# Designing a minibinder against an Anoxybacillus DnaA N-terminal domain-containing protein

The target is a DnaA N-terminal domain-containing protein from Anoxybacillus.

Target sequence: MWSEVKHMLSRTLSSLAFQTWIEGTTATVEDDKVIVHCTNPLQKNWLKALYASYIEQAVEKVCGKRMIIQFEAPHELSDEQFMLIWNYMIALEKQTWNLEARVTKVERRMEEIEKEVAQLRERTEFLERLLAADEQPITKTYIH

Starting binder sequence: GDDDDDDGLLRFIELFLAALHPARRIVKRRLRERGEDVDDEEPSDDAIEEIFEIAFLILARAL

Predicted structure:
Amino acid sequence: MWSEVKHMLSRTLSSLAFQTWIEGTTATVEDDKVIVHCTNPLQKNWLKALYASYIEQAVEKVCGKRMIIQFEAPHELSDEQFMLIWNYMIALEKQTWNLEARVTKVERRMEEIEKEVAQLRERTEFLERLLAADEQPITKTYIH
Amino acid sequence: GDDDDDDGLLRFIELFLAALHPARRIVKRRLRERGEDVDDEEPSDDAIEEIFEIAFLILARAL
Repeated sequence: MWSEVKHMLSRTLSSLAFQTWIEGTTATVEDDKVIVHCTNPLQKNWLKALYASYIEQAVEKVCGKRMIIQFEAPHELSDEQFMLIWNYMIALEKQTWNLEARVTKVERRMEEIEKEVAQLRERTEFLERLLAADEQPITKTYIH
Repeated sequence: GDDDDDDGLLRFIELFLAALHPARRIVKRRLRERGEDVDDEEPSDDAIEEIFEIAFLILARAL
């Protein structure tokens, strides 16, 4: 049953998507339920969110009746634990966005400073040439 | 297997976190194309939601 379902899904999904999300799964049948065994929590949540409808349709075609599809994975989190981790990841992403924006601003300011330093170096070199050509050193005494 | 259950959870977190970087690139590019300022230090909630959605999609296609 499950190998027939996977074969049907392999015809509708890209090869990479099938190999990533579907190929490594197994399933057991209990009464009117199909329990899909996932290898990790990401696979479980991904299949539930994006592929549940496709899987339900393929199972119905193979079994000849509608079945309840359940997904299981090792190391499952409670809904509360998953949402806690999810909200933490959102906070980290906001911080990453903030840091990227701040780094960009610093890089732009550094480029501006580099241009200013180059201009000052040119002016200094010009003044040094004037002084070497016996320009009056007295100009330092009139500075306030 | 049964003897190292925490590795599965950690791998999930690592893969999703890794996908956030390319997802952010895509979202920032889309915002620039719409004329929006992506150099703001505070992203909108909509931008964050799109980043997470695209990160899930990247993992679905890559893994």

Every structure and binding outcome here is a computed prediction, and none comes from an experiment.

## 1. D5->G and F56->Y

With the binder substitutions D5->G and F56->Y, the candidate scores level with the starting design. Glycine gives up the hydrogen bonds to target H75. Tyrosine only grazes target W46, whereas phenylalanine rests against both L42 and W46. The lost contacts appear to matter little in this pose. The starting design remains the template, the best design so far, from which each new candidate is made.

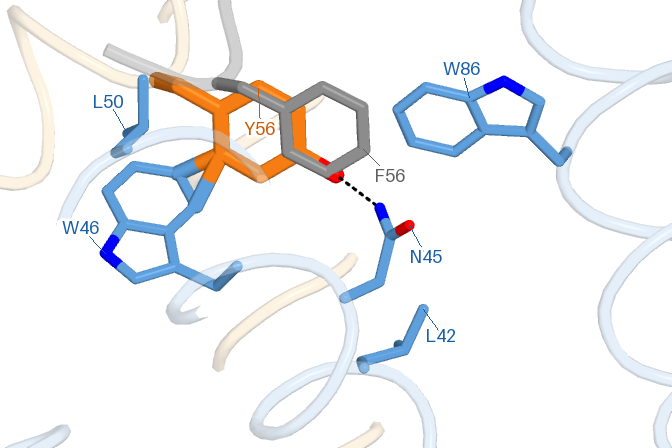
F56->Y is shown near target L42 and W46, with the old side chain in gray, the new one in orange and target residues in blue. Here and below, any dashes link polar atoms that lie close in one sampled model; a bond that most other predictions lack is treated as absent in the text.

## 2. R25->F and K28->T

Combining R25->F with K28->T sends computed binding sharply down. In the template, both of these helix 1 residues form salt bridges to target E100, and the lysine also lies against target W97. The candidate cannot be placed reliably on the target, so its contacts are unknown. Removing positive charge beside the glutamate is a plausible cause, though neither substitution is tested alone.

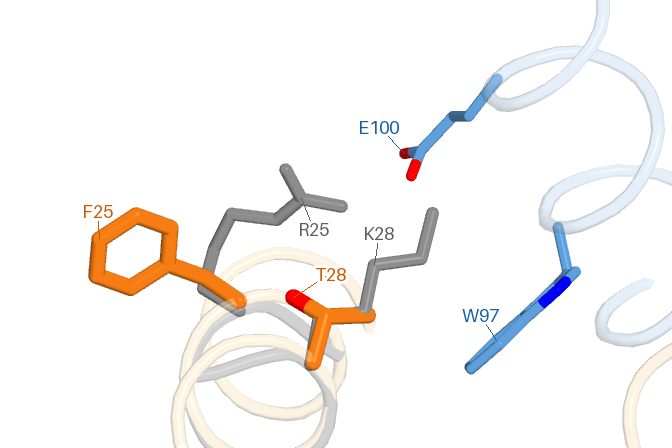
R25->F and K28->T are overlaid on the template's pose beside target W97 and E100.

## 3. L17->E and D40->L

L17->E and D40->L leave computed binding about where it was. In helix 1, glutamate makes fuller contact with target M89 than leucine does. Position 40, in the binder's loop, hydrogen bonds to target W97 through its backbone, which leucine can do as well as aspartate. The template is unchanged.

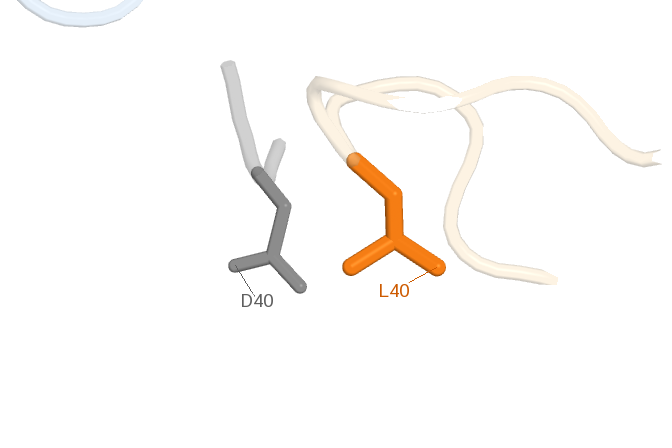
D40->L is shown with no target residue near enough to draw.

## 4. E49->L and A60->R

The candidate carrying E49->L and A60->R outperforms the template in silico. Neither of these helix 2 positions has a steady partner beforehand. Leucine now lies against target W46, a nonpolar match for the indole ring. Arginine reaches out to form a salt bridge with target E23 and a hydrogen bond with the backbone of target Q19. Binder E53 also gains contact with target W46. Either substitution could account for the gain, and both enter the new template.

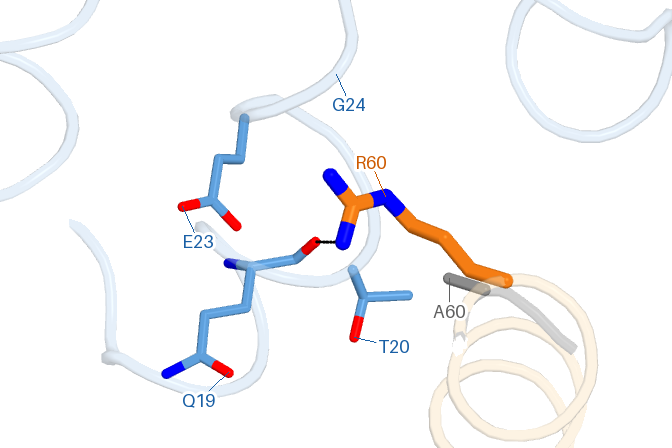
A60->R is shown near target Q19 and E23, with the old binder overlaid on the new pose.

## 5. E41->Q and I51->T

Pairing E41->Q with I51->T makes no clear difference in silico. The loop glutamine loses the glutamate's contacts with target N98, R102 and K105, including the salt bridge. In helix 2, the smaller threonine only brushes target E93 and W97. Meanwhile binder V27 and L31 settle against target W97, which may compensate. Neither substitution is kept.

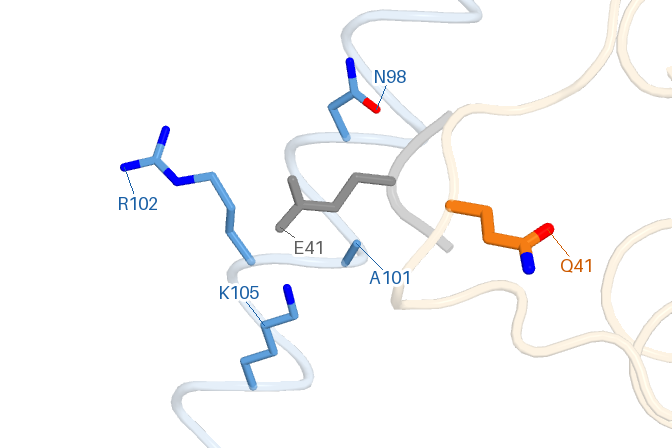
E41->Q is shown beside target N98, R102 and K105.

## 6. E53->R and R60->A

With E53->R and R60->A, the candidate scores below the template. Arginine at 53 still touches target W21 and W46, but loses the contact with L16 and the hydrogen bond to W21. Glutamate can accept a hydrogen bond from an indole NH, while an arginine side chain cannot. Alanine at 60 loses the links to target Q19 and E23. Both losses may contribute.

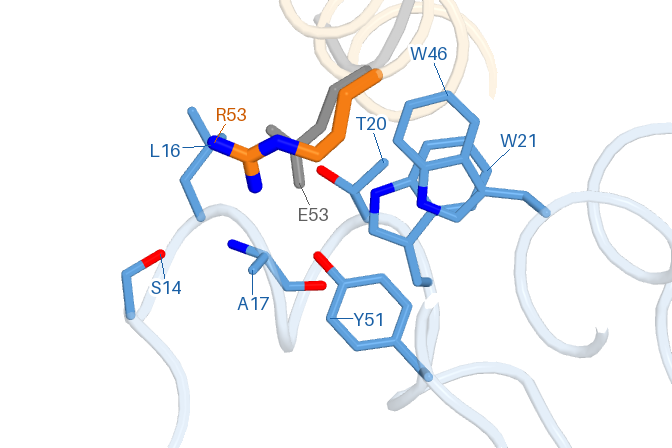
E53->R is shown among target L16, W21 and W46.

## 7. I48->N and R60->N

I48->N together with R60->N underperforms in silico. The helix 2 isoleucine rests against target E93 and K94, whose charged tips sit on nonpolar stems. Polar asparagine only skims them, and the neighboring salt bridge from binder D45 to target K94 disappears. At 60, asparagine lacks the reach and charge of arginine, and the bonds to target Q19 and E23 are lost again.

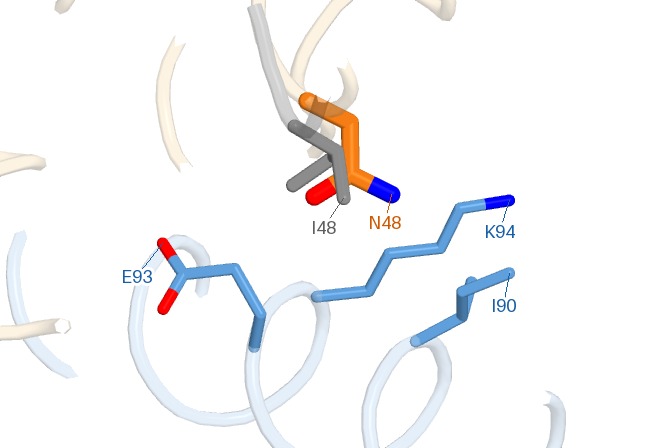
I48->N is shown next to target I90, E93 and K94.

## 8. K28->R and I51->H

After K28->R and I51->H, computed binding goes down steeply. The contacts do not readily explain this. Arginine keeps the lysine's interactions with target W97 and E100 and adds a hydrogen bond to T104. Histidine stays against target E93 and W97 and hydrogen bonds to the former. Target W97 loses binder A47 but gains binder L31. A rigid, polar ring may fit poorly at 51, but its effect cannot be separated from that of the arginine.

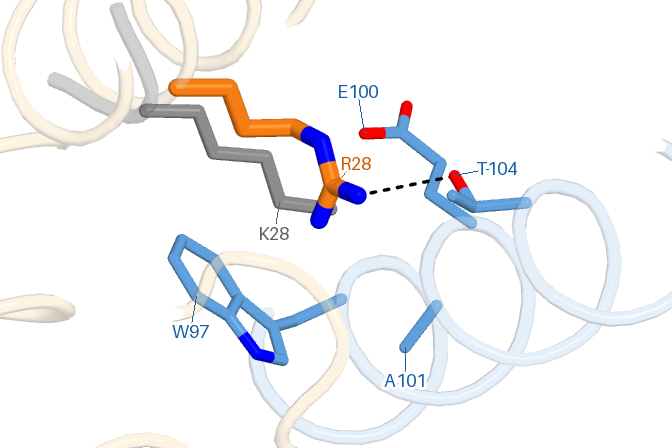
K28->R is shown with target W97, E100 and T104.

## 9. K28->Y and R60->L

The candidate with K28->Y and R60->L falls below the template in silico. Tyrosine lies against target W97 and E100 but cannot form a salt bridge. The bridges from binder R24 to target E100 and from binder D39 to target R108 also vanish. Leucine at 60 trades the arginine's polar bonds for a glancing contact with target T20. New packing by binder L31 and V38 apparently fails to offset these losses.

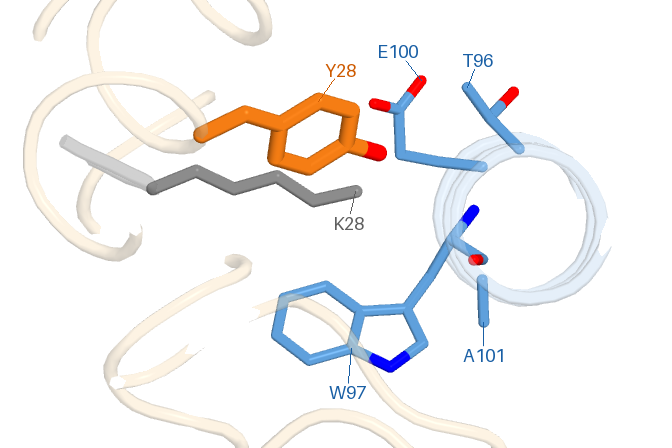
K28->Y is shown beside target W97 and E100.

## 10. F12->Q and F56->S

F12->Q and F56->S lower computed binding. In the template, binder F12 covers target N40 and L42, and binder F56 sits against target T20, W21, N40 and Q43. With both rings replaced by polar groups, the binder shifts: glutamine meets target T20 and W21, and serine moves to target L50. Binder F52 and E53 lose target W46, and binder R60 loses target Q19. Nonpolar bulk at one or both positions probably helps hold the pose.

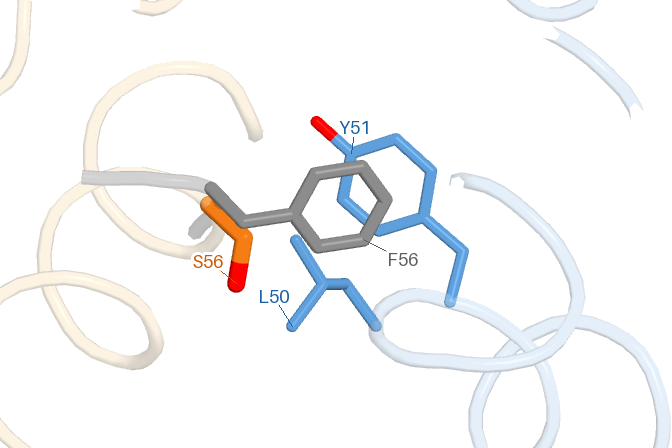
F56->S is shown near target L50 and Y51, with the old binder overlaid on the new pose.

## 11. R24->M and F56->V

With R24->M and F56->V, the candidate scores far below the template. Methionine fits against target E93, T96 and W97, but cannot replace the arginine's salt bridges to E93 and E100. Valine keeps target T20 and W21 but no longer reaches N40 or Q43. Binder D45, I48 and F52 also lose contacts. Leaving an acidic patch with less countercharge is likely costly, and the smaller side chain at 56 may add to the cost.

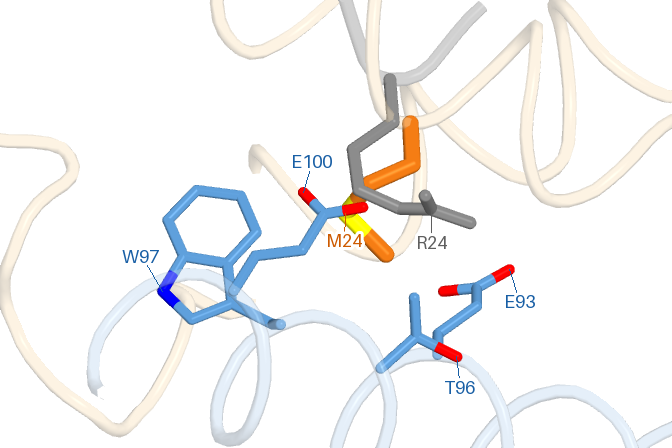
R24->M is shown among target E93, T96, W97 and E100.

## 12. I51->T and F56->Y

I51->T with F56->Y roughly matches the template in silico. Tyrosine retains most of the phenylalanine's packing and adds hydrogen bonds to target T39 and N40. Threonine again loosens the contact with target E93 and W97, as binder V27 and L31 close in on that tryptophan. The substitutions may each be neutral or may cancel, and the template stays.

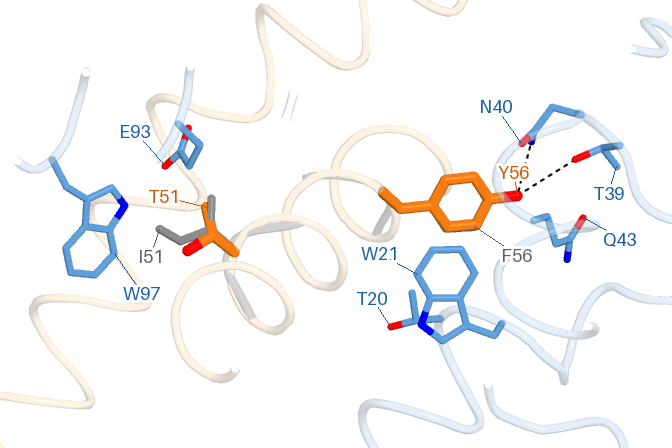
F56->Y and I51->T are shown with target T20, W21, T39, N40, E93 and W97.

## 13. F56->Y and L57->S

When F56->Y is paired with L57->S, computed binding goes up. Tyrosine rests on target T20, W21 and L42 and hydrogen bonds to N40, suiting a site that is partly nonpolar and partly polar. Serine sits against target T20, which leucine only grazes. In the loop, binder V38 takes over from D40 in bonding to target W97, and binder E41 loses target N98 and R102.

Earlier candidates with this tyrosine bring no gain, so the serine or the combination may be what matters. Both substitutions pass into the template.

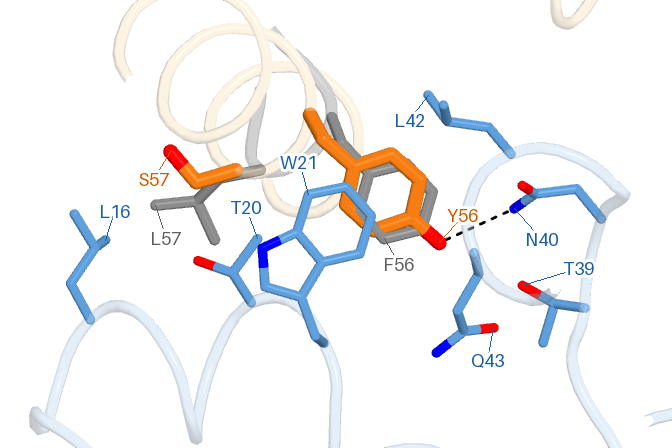
F56->Y and L57->S are shown near target L16, T20, W21, N40 and L42.

## 14. F12->L and E41->Q

Adding F12->L and E41->Q gives a candidate that scores above the template. Leucine preserves the contacts with target N40 and L42, suggesting that position 12 does not need an aromatic ring. Glutamine makes a backbone hydrogen bond to target W97, which the glutamate only brushes, and binder L49 exchanges target W86 for L50. These modest changes do not reveal which substitution helps. The candidate becomes the template.

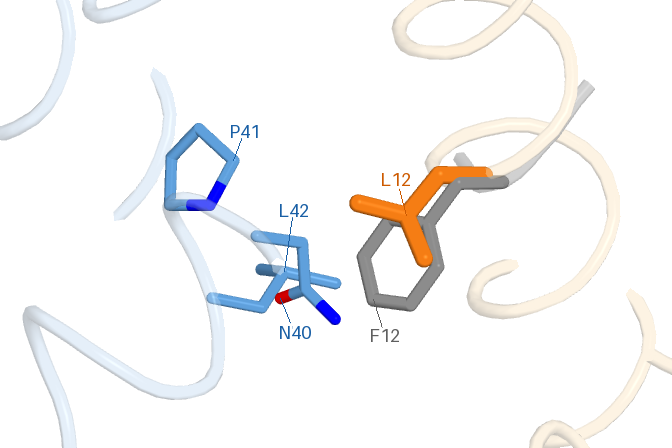
F12->L is shown beside target N40, P41 and L42.

## 15. K28->L and E53->M

The pair K28->L and E53->M underperforms by a wide margin in silico. Leucine still touches target W97, but loses the hydrogen bond to its backbone and the salt bridge to target E100. Methionine covers much the same surface as glutamate without the hydrogen bond to target W21. Binder D5 and Q41 lose hydrogen bonds too. Since packing largely survives, the missing polar interactions are the likelier cause.

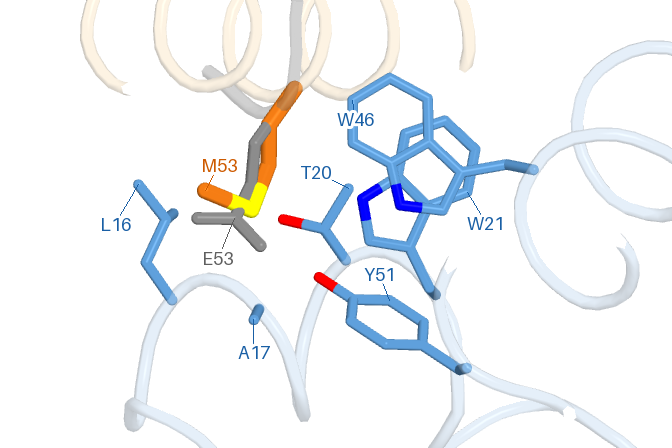
E53->M is shown among target L16, A17, T20, W21 and W46.

## 16. Y56->I and R60->T

Y56->I and R60->T bring a large drop in computed binding. Isoleucine touches only target W46, leaving the tyrosine's site at target T20, W21, N40 and L42. Threonine loses the hydrogen bond to target Q19. In helix 1, binder D5, L9 and L12 also lose contacts, which suggests that the end of helix 2 helps seat both helices.

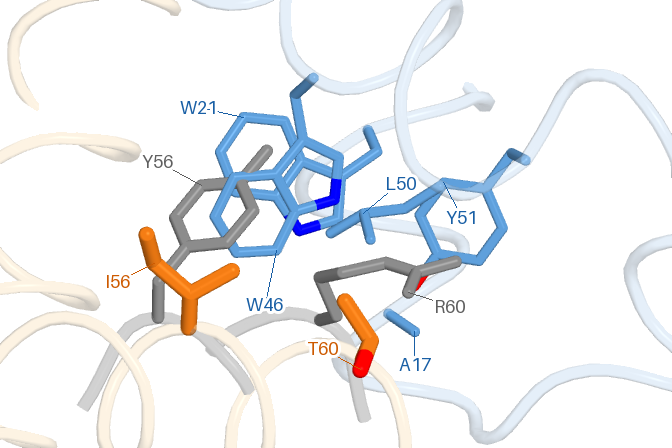
Y56->I and R60->T are shown with target W21, W46 and L50, with the old binder overlaid on the new pose.

## What the predictions favor

The best design is candidate 14, which scores far above the start and has a confidently predicted interface. It carries F12->L, E41->Q, E49->L, F56->Y, L57->S and A60->R.

Final binder sequence: GDDDDDDGLLRLIELFLAALHPARRIVKRRLRERGEDVDDQEPSDDAILEIFEIAYSILRRAL

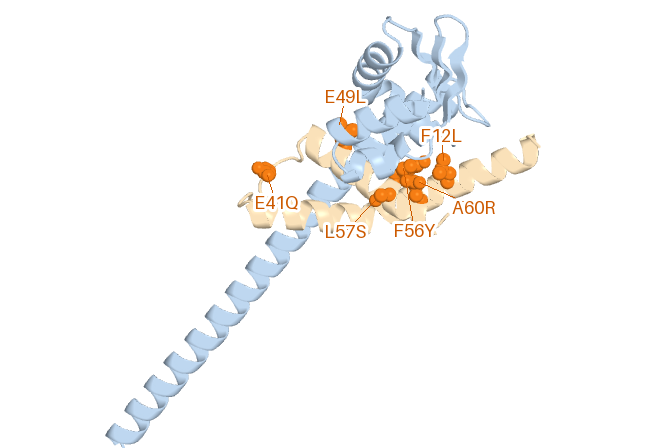
The final complex is shown with the target in pale blue, the binder in pale orange and side chains that differ from the start as orange spheres.

Substitutions come in pairs throughout, so preferences at single positions are inferences. Around target E93, W97 and E100, the predictions favor positive charge beside nonpolar packing. Binder R24 and K28 supply the salt bridges, while binder L31, V38, P43, A47 and I51 surround the tryptophan. Binder I48 and F52 extend this nonpolar surface toward target I90 and W86.

Around target W21, L42 and W46, the predictions favor leucine at binder positions 12 and 49, a hydrogen bond acceptor such as glutamate at 53, tyrosine at 56 with serine at 57, and a long, hydrogen-bonding arginine at 60. Binder positions 5, 17, 40 and 41 appear more tolerant, and 51 accepts threonine.

The changes to avoid, as modelled, are stripping positive charge from the binder residues facing target E100, shrinking the aromatic side chain at 56, shortening the arginine at 60, and placing polar amides at 12 or 48. Histidine at 51 combined with arginine at 28 is also strongly disfavored. Nonpolar packing does not appear to replace the salt bridges and hydrogen bonds made by binder positions 24, 28 and 53.